A methionine carried on a loop between helices is the landmark of this site on the acyl-CoA-binding protein from Neisseriales. The binder is an antibody Fv, with residues numbered sequentially along each chain and not by an antibody convention. All structures and binding effects described here are computed predictions, and none is an experimental result.

The target sequence: MSELEQQFIEMVEAVKNATINFQPNNIEKLKLYAFYKQATIGDIQGECPSVMNMVERAKWNAWNAIKGWSKEKAMQAYIDILKDK

The starting design: VH: EVQLQESGPSLVKPSQTLSLTCSVTGDSIEKGFWSWIRKFPGNKLEYMGYIDLIGGTDYHPSLKSRISITRDTSKNQYYLQLNSVTTEDTATYYCARLGSGYWGQGTSVTVSS VL: DIVLTQSPATLSVTPGDSVSLSCRASQSVSNVLHWYQQKSHESPRLLIKYISQSLSGIPSRFSGSGSGTDFTLSINSVETEDFGMYFCQQDRKDPLTFGGGTKLEIK

Modelled complex:
Amino acid sequence: MSELEQQFIEMVEAVKNATINFQPNNIEKLKLYAFYKQATIGDIQGECPSVMNMVERAKWNAWNAIKGWSKEKAMQAYIDILKDK
Amino acid sequence: EVQLQESGPSLVKPSQTLSLTCSVTGDSIEKGFWSWIRKFPGNKLEYMGYIDLIGGTDYHPSLKSRISITRDTSKNQYYLQLNSVTTEDTATYYCARLGSGYWGQGTSVTVSS
Amino acid sequence: DIVLTQSPATLSVTPGDSVSLSCRASQSVSNVLHWYQQKSHESPRLLIKYISQSLSGIPSRFSGSGSGTDFTLSINSVETEDFGMYFCQQDRKDPLTFGGGTKLEIK
């Protein structure tokens, strides 16, 4: 397990367990969602949801926007957004 | 109640850039998908594109090379720029919030010499 | 692009008639098919979402049905206020597309 992977896992657990003072707005929530999915799964899978299903479409769009990113790039982006807080 | 209002020129010369503004009241443009749609003479509707909650854009493939949709969240406005217009871009232009049925009244734009 | 083909292009009726407007998709849109009404000099108005879900304030004489590639908007006992254009719209796949429309006009 790389140092980057260890930092990513630790940061995900810190957010999950609320051990850091972080209150994301909706934009930050979508970015974290997309970075997490790209880091753990890779490129987006499945059908694009209807815009009538606004929250699910926003999640899909956020993940689709980083299609092609390496898992390592997504891990770094996840860590970086939290450091800027 | 969400209200949308288009503004901009009614006449644009060929090869120029069409620029329109959508002013939104009643809700924040950071809470939705905000689109431009146009209706041609003969009543055909064409979806042009949108800007999403985080400022990401999606454009109709036929327009992708010459369209830009942007926003100013401090003014609660979003914008259409359509470059290199021709007479075929003559239409009524609507701004609309996707998924909600909220549309502006439309603004008629004629592209003519 | 998913092409939506509406028929007929024009439907001439007398108030009180019941009518059906057809929308056919070039490939499946599942249940992600919506109907809009546009009266003269007005903006389009969303009538029905997801094939058959009427929005608040839409008269009960409007109903939708269908699945996959074949969809129908039904108007039971047309009223004079119903004349205008009707469009189907899909957002199952990008780009979002509209049908060519059906003009409902007085006979």

That methionine, the target's M52, shares its loop with E47, S50 and V51, and faces mainly the light chain. The heavy chain covers the target's helices, one bearing N26, I27, L30 and K31, the other M54, R57, A58, N61 and A62. Each variant is built on and compared with the reference, the best design so far, which at first is the starting design.

The first swap, heavy-chain F33E, is predicted to improve binding greatly. In CDR-H1, the phenylalanine lies against the target's M54, R57 and A58. Glutamate gives up M54 and A58 but forms a salt bridge with R57 and a hydrogen bond to N61, while heavy-chain Y50 trades its hydrogen bond to R57 for side-chain packing. A carboxylate probably suits this charged, polar patch better than a nonpolar ring does. This variant becomes the reference.

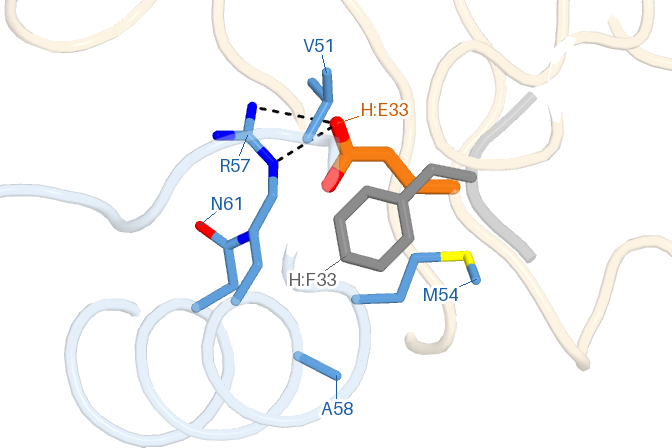
Heavy-chain F33E, with the old side chain in gray, the new one in orange and the target's V51, M54, R57, A58 and N61 in blue. The close-ups each come from a single predicted structure, whose polar contacts are dashed; only those that persist from model to model count as bonds in the text.

Heavy-chain K31F ranks about level with the reference. The CDR-H1 lysine has no lasting partner on the target, whereas phenylalanine reaches N26. Meanwhile heavy-chain Y50 loses its packing against N61 and light-chain Y50 gains contact with S50. The added ring brings no net benefit and is not kept.

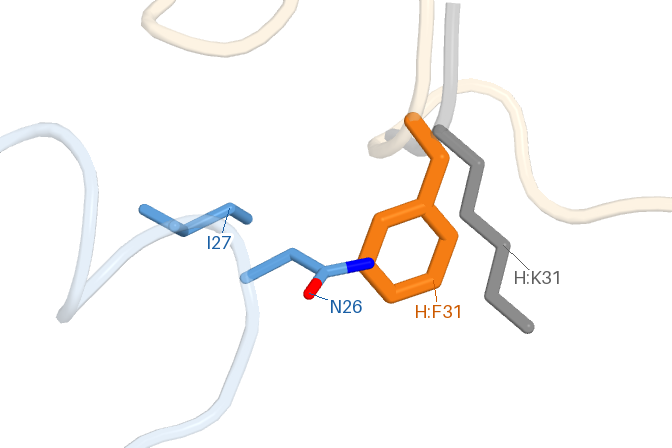
Heavy-chain K31F beside the target's N26 and I27.

Together, heavy-chain L53T and light-chain L96P are strongly disfavored by the calculation. The CDR-H2 leucine rests on the target's L30 and A58, and the CDR-L3 leucine on V51. Both swaps shorten a hydrophobic contact residue, but the variant cannot be placed reliably on the target, and this pair alone does not show which is responsible.

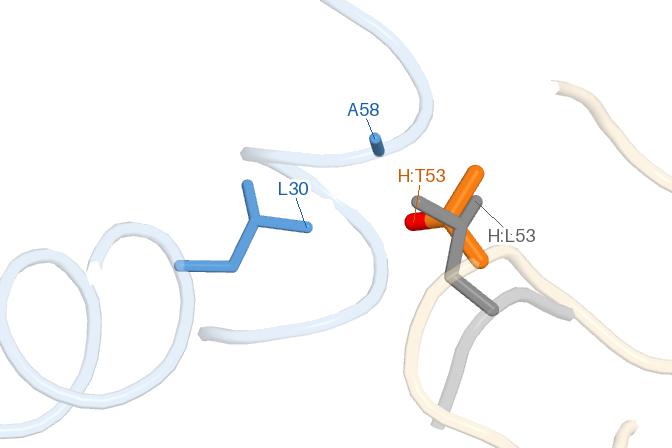
Heavy-chain L53T with the target's L30 and A58.

Heavy-chain Y50H underperforms in silico. This CDR-H2 tyrosine lies along the target's R57 and N61 and hydrogen-bonds to the latter. Histidine only grazes R57, and light-chain L96 also slips off V51. Although histidine is both aromatic and polar, it appears too short to do the tyrosine's work.

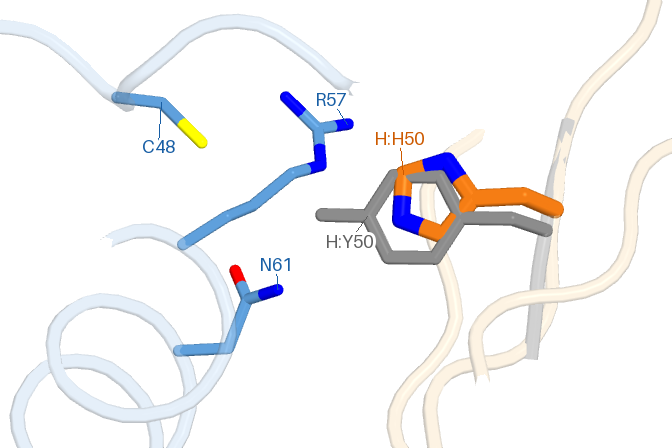
Heavy-chain Y50H near the target's C48, R57 and N61.

Combining heavy-chain Y50M with light-chain H34D is predicted to impair binding. Methionine keeps none of the tyrosine's contacts with R57 and N61, and aspartate in CDR-L1 abandons the histidine's contact with the target's M52. The Fv also adopts a different pose. With both the helix and the loop affected, the cost cannot be divided between the swaps.

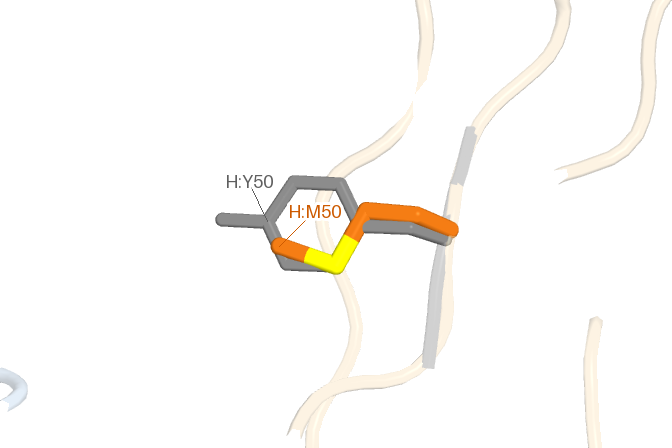
Heavy-chain Y50M, with the old binder laid onto the new pose and no target residue near enough to draw.

The pair heavy-chain E30L and light-chain Y50K ranks far lower. In the reference, the CDR-H1 glutamate only brushes the target's I27, while the CDR-L2 tyrosine sits against M52. No dependable pose emerges for the variant. Replacing a ring with a charged chain beside methionine is a plausible cause, though the leucine may contribute.

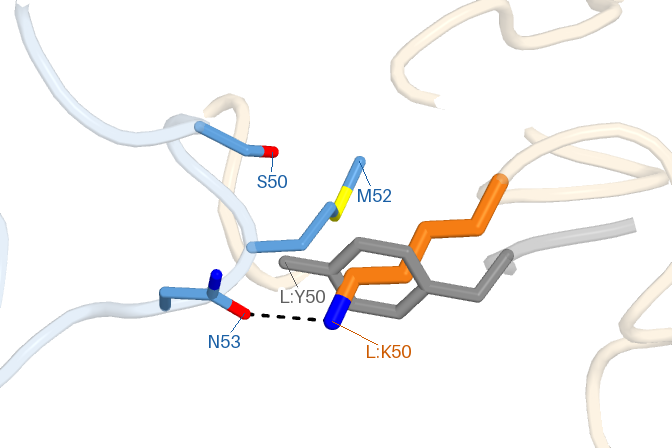
Light-chain Y50K next to the target's S50, M52 and N53.

Heavy-chain G99A, again with light-chain Y50K, is predicted to impair binding severely. The CDR-H3 glycine skims the target's V51, M52 and M54, and alanine makes firmer contact with M54. The lysine still reaches M52, but light-chain L46 loses it, and new contacts elsewhere with L30, V51 and E47 do not compensate. The contacts hardly explain so large a drop. Suspicion falls on the lysine, which is common to both variants, although it is never tested alone.

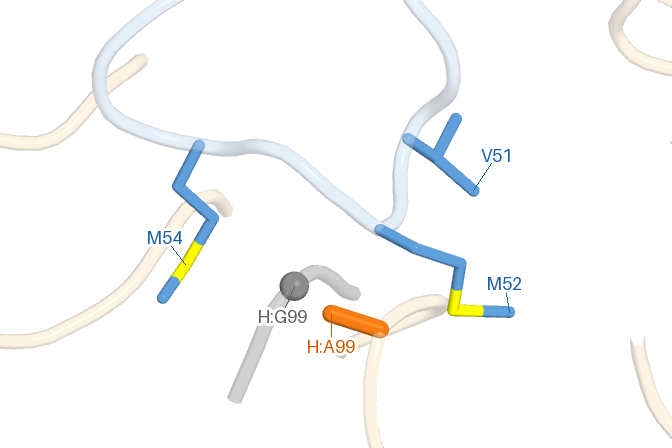
Heavy-chain G99A among the target's V51, M52 and M54.

The calculation disfavors heavy-chain I54R combined with light-chain Y50Q. In the reference, the CDR-H2 isoleucine contacts the target's A62. Arginine retains this, adds L30 and hydrogen-bonds to the backbone of N61. Glutamine, however, makes only glancing contact with M52 and N53, and light-chain L96 leaves V51. Losses at the loop may outweigh whatever the arginine offers.

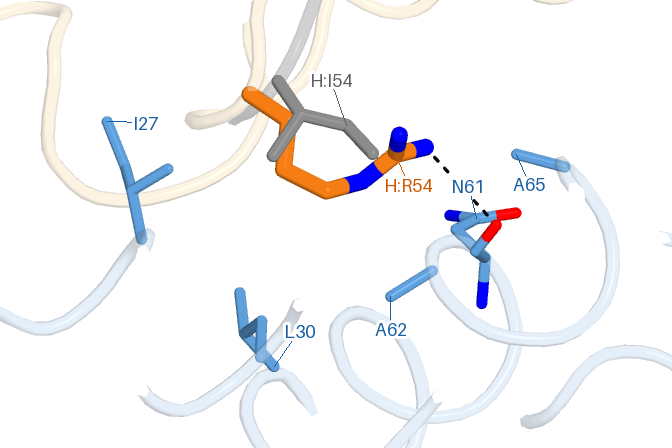
Heavy-chain I54R with the target's I27, L30, N61, A62 and A65.

On its own, light-chain Y50L ranks lower. Leucine fails to hold the tyrosine's contact with the target's M52, and light-chain L96 again loses V51. Hydrophobicity alone therefore seems insufficient here. Methionine often nestles against aromatic rings, and a preference for that broad surface would fit the results with lysine and glutamine too.

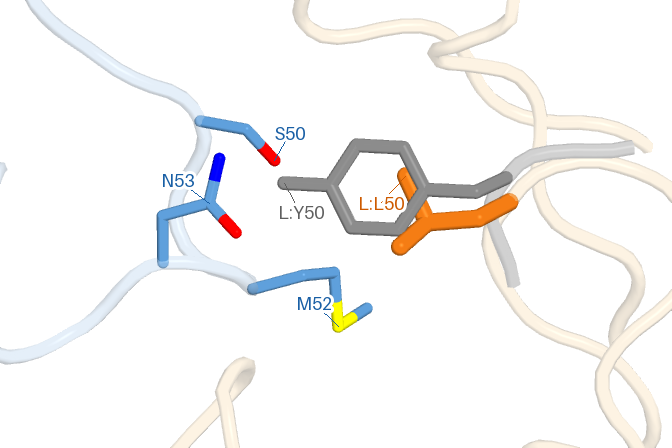
Light-chain Y50L beside the target's S50, M52 and N53.

The heavy-chain swaps I54F and G99L underperform by a wide margin in silico. They add bulk at the isoleucine touching the target's A62 and at the glycine close to V51, M52 and M54. The resulting pose is too uncertain to interpret. Crowding at the glycine is one possibility, since a leucine needs much more room.

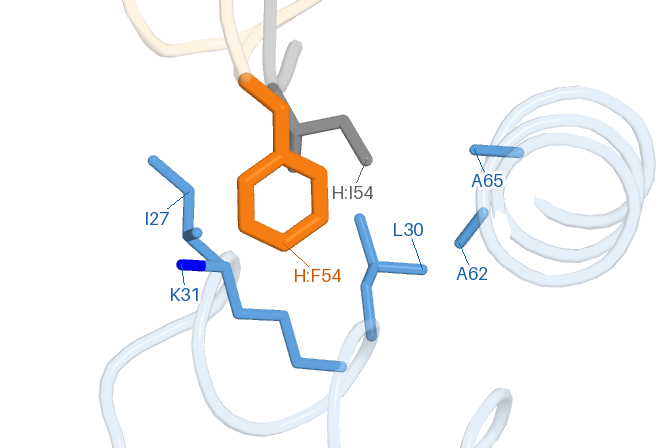
Heavy-chain I54F near the target's I27, L30, K31, A62 and A65, with the variant laid onto the earlier design's pose.

Taken alone, light-chain L96P is strongly disfavored by the calculation. The leucine contacts the target's V51, and with proline no reliable complex is found. Proline both shortens the side chain and constrains the backbone of CDR-L3. This swap could account for the earlier result with heavy-chain L53T, leaving the threonine's effect unknown.

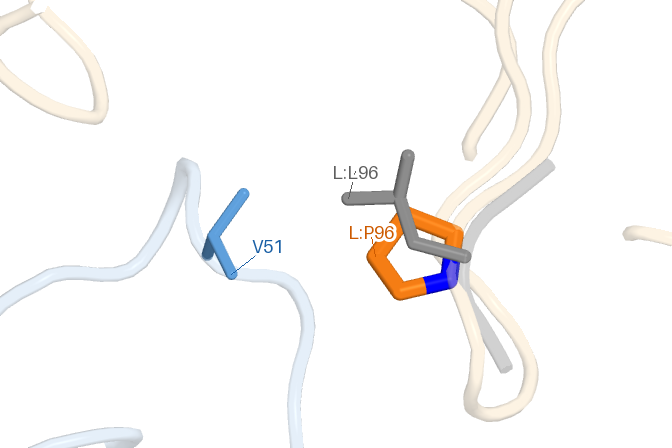
Light-chain L96P and the target's V51.

Light-chain L96V also ranks far lower, and again the Fv finds no trustworthy placement. Valine is hydrophobic and imposes no ring on the backbone, so proline's rigidity cannot be the whole story at this position. Both replacements lack leucine's reach, which may be needed to meet the target's V51 or to support the binder's surrounding loops.

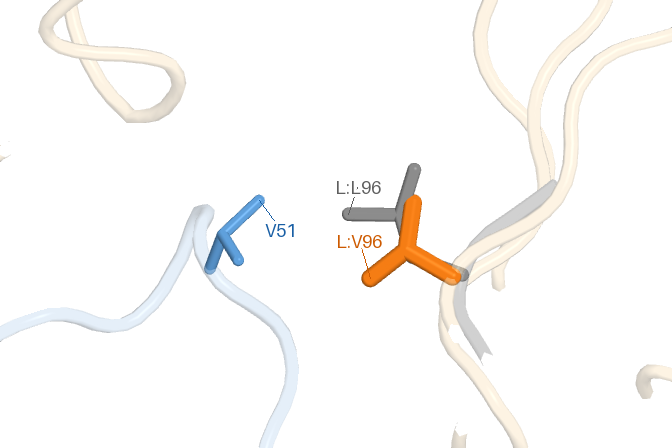
Light-chain L96V facing the target's V51.

Heavy-chain L53F with heavy-chain D58T is predicted to improve binding. Phenylalanine keeps the leucine's contact with the target's L30 and exchanges A58 for N26. Threonine lightly meets N61, where the aspartate had no regular partner, and heavy-chain D52 now settles against N61 as well. A broader ring and one less negative charge in CDR-H2 could each help, and neither is isolated. Light-chain L96 loses V51 even here, suggesting that its importance goes beyond that contact. Both swaps enter the reference.

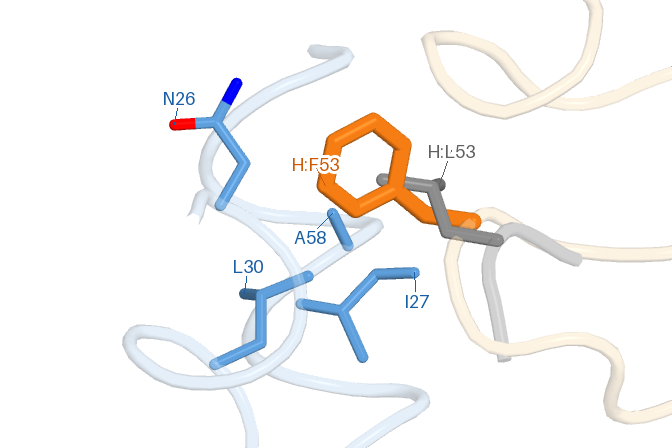
Heavy-chain L53F with the target's N26, I27, L30 and A58.

Heavy-chain G99R is predicted to impair binding sharply. A long, charged side chain replaces the glycine next to the target's V51, M52 and M54, and no credible pose remains. This single swap suggests that CDR-H3 has little room here, or needs glycine's backbone freedom. Either reading fits the variants containing alanine and leucine.

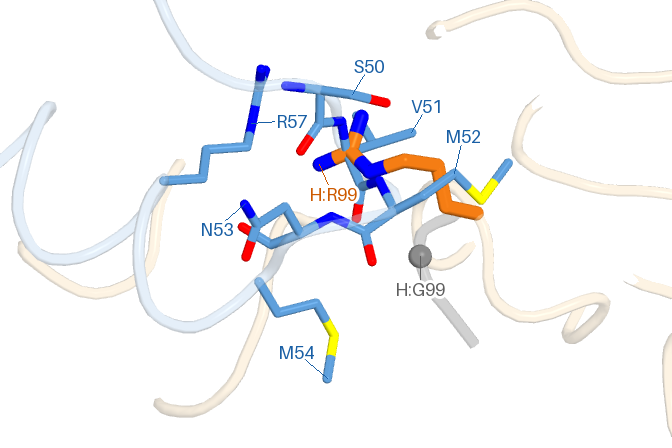
Heavy-chain G99R by the target's S50, V51, M52, N53, M54 and R57, with the variant laid onto the earlier design's pose.

The calculation sees little difference when heavy-chain F53H and I54F are made together. Histidine lies against the target's I27, L30 and A58 but gives up N26, while the new phenylalanine extends from A62 to I27, L30 and K31. Wider contact yields no better rank, perhaps because the swaps offset each other, so the reference stands. Phenylalanine can be accommodated in this setting, which points to G99L as the likelier problem in the earlier pairing.

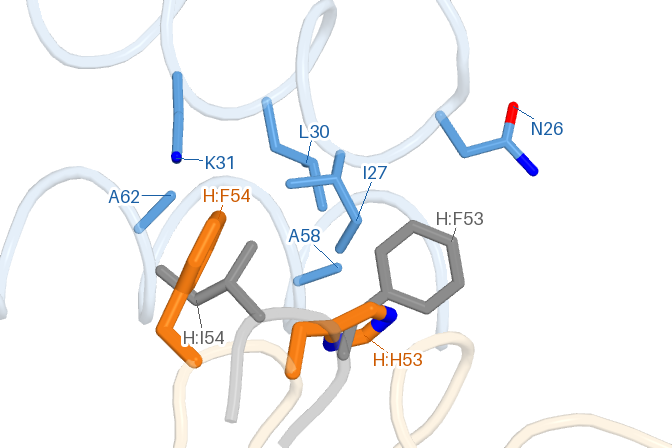
Heavy-chain F53H and I54F with the target's N26, I27, L30, K31, A58 and A62.

The variant carrying heavy-chain I54L and S100P outperforms the reference in silico. Where isoleucine meets only the target's A62, leucine also reaches I27, L30 and K31. Its branch lies farther from the backbone, which may let it fit between the helices. In CDR-H3, proline brushes M54 just as serine does, so any benefit there might come from stiffening the loop. The credit cannot be separated, and both swaps are carried forward.

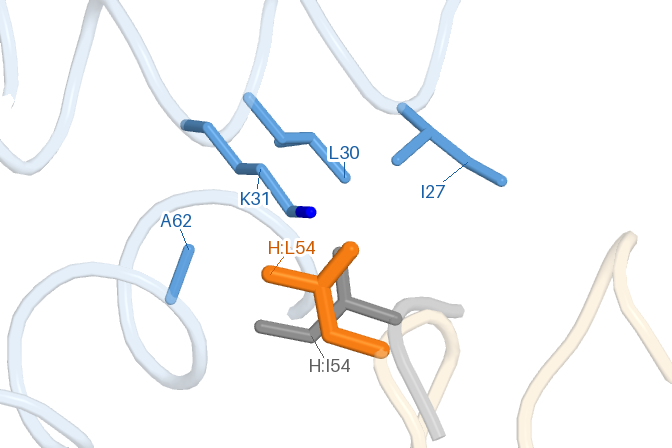
Heavy-chain I54L against the target's I27, L30, K31 and A62.

Heavy-chain Y50V together with L54V ranks much lower. The first valine loses the tyrosine's hold on the target's R57 and N61, and the second gives up I27, L30, K31 and A62 for a faint touch on A65. Heavy-chain D52 also leaves N61, and heavy-chain F53 shifts from N26 and I27 toward A62. Polar contacts gained elsewhere, including a salt bridge from light-chain R92 to E47, do not make up the deficit. Valine seems too short to keep CDR-H2 seated, though the share of each swap is unknown.

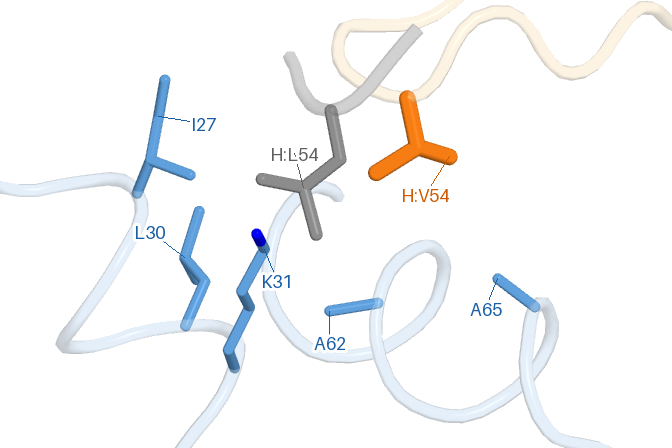
Heavy-chain L54V near the target's I27, L30, K31, A62 and A65.

Heavy-chain I29D with K31F leaves predicted binding about unchanged. Neither original CDR-H1 residue contacts the target consistently. Aspartate now skirts M54, phenylalanine meets N26, L30 and A58, and heavy-chain Y50 regains a hydrogen bond to R57. The contacts do not reveal why these additions bring no gain, but the result echoes K31F alone. Neither swap is adopted.

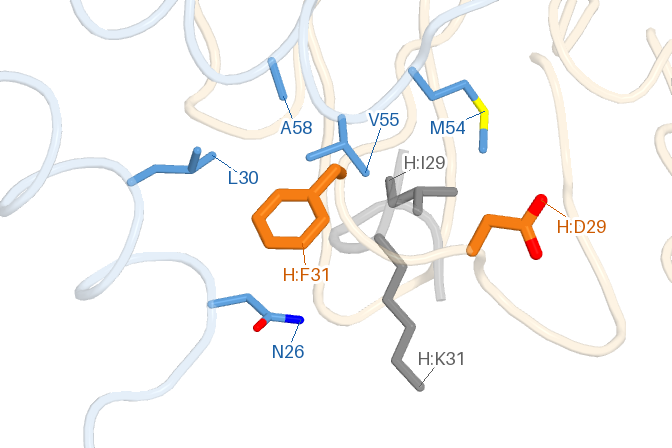
Heavy-chain K31F and I29D with the target's N26, L30, M54, V55 and A58, the old binder laid onto the new pose.

The best design overall thus carries heavy-chain F33E, L53F, I54L, D58T and S100P, with the light chain unchanged. It ranks far above the starting design, and its interface is predicted with confidence.

The final design: VH: EVQLQESGPSLVKPSQTLSLTCSVTGDSIEKGEWSWIRKFPGNKLEYMGYIDFLGGTTYHPSLKSRISITRDTSKNQYYLQLNSVTTEDTATYYCARLGPGYWGQGTSVTVSS VL: DIVLTQSPATLSVTPGDSVSLSCRASQSVSNVLHWYQQKSHESPRLLIKYISQSLSGIPSRFSGSGSGTDFTLSINSVETEDFGMYFCQQDRKDPLTFGGGTKLEIK

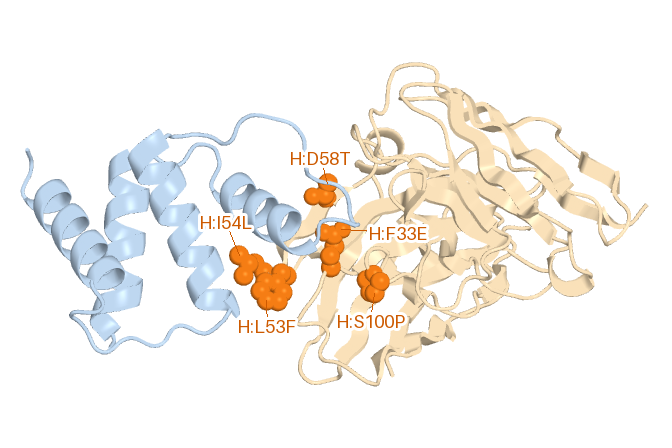
The whole final complex, with the target in pale blue, the binder in pale orange and the side chains that differ from the start as orange spheres.

Against the target's R57 and N61, the predictions favor charged and polar partners: glutamate at heavy-chain 33 for the salt bridge, and tyrosine at heavy-chain 50 for packing and a hydrogen bond. Over the neighboring patch of I27, L30 and A62, they favor substantial hydrophobic side chains, with heavy-chain F53 and L54 the best combination seen, accompanied by T58 and P100.

At the target's loop, the favored arrangement surrounds M52 with light-chain Y50, H34, L46 and K49, with the best evidence for keeping the tyrosine ring. Heavy-chain L98 covers V51, and light-chain D91 hydrogen-bonds to S50 and the V51 backbone, though neither position is varied here. The calculations argue against shortening light-chain L96, replacing either Y50, or putting a side chain on heavy-chain G99, and they give no reward for extra contact from heavy-chain 31.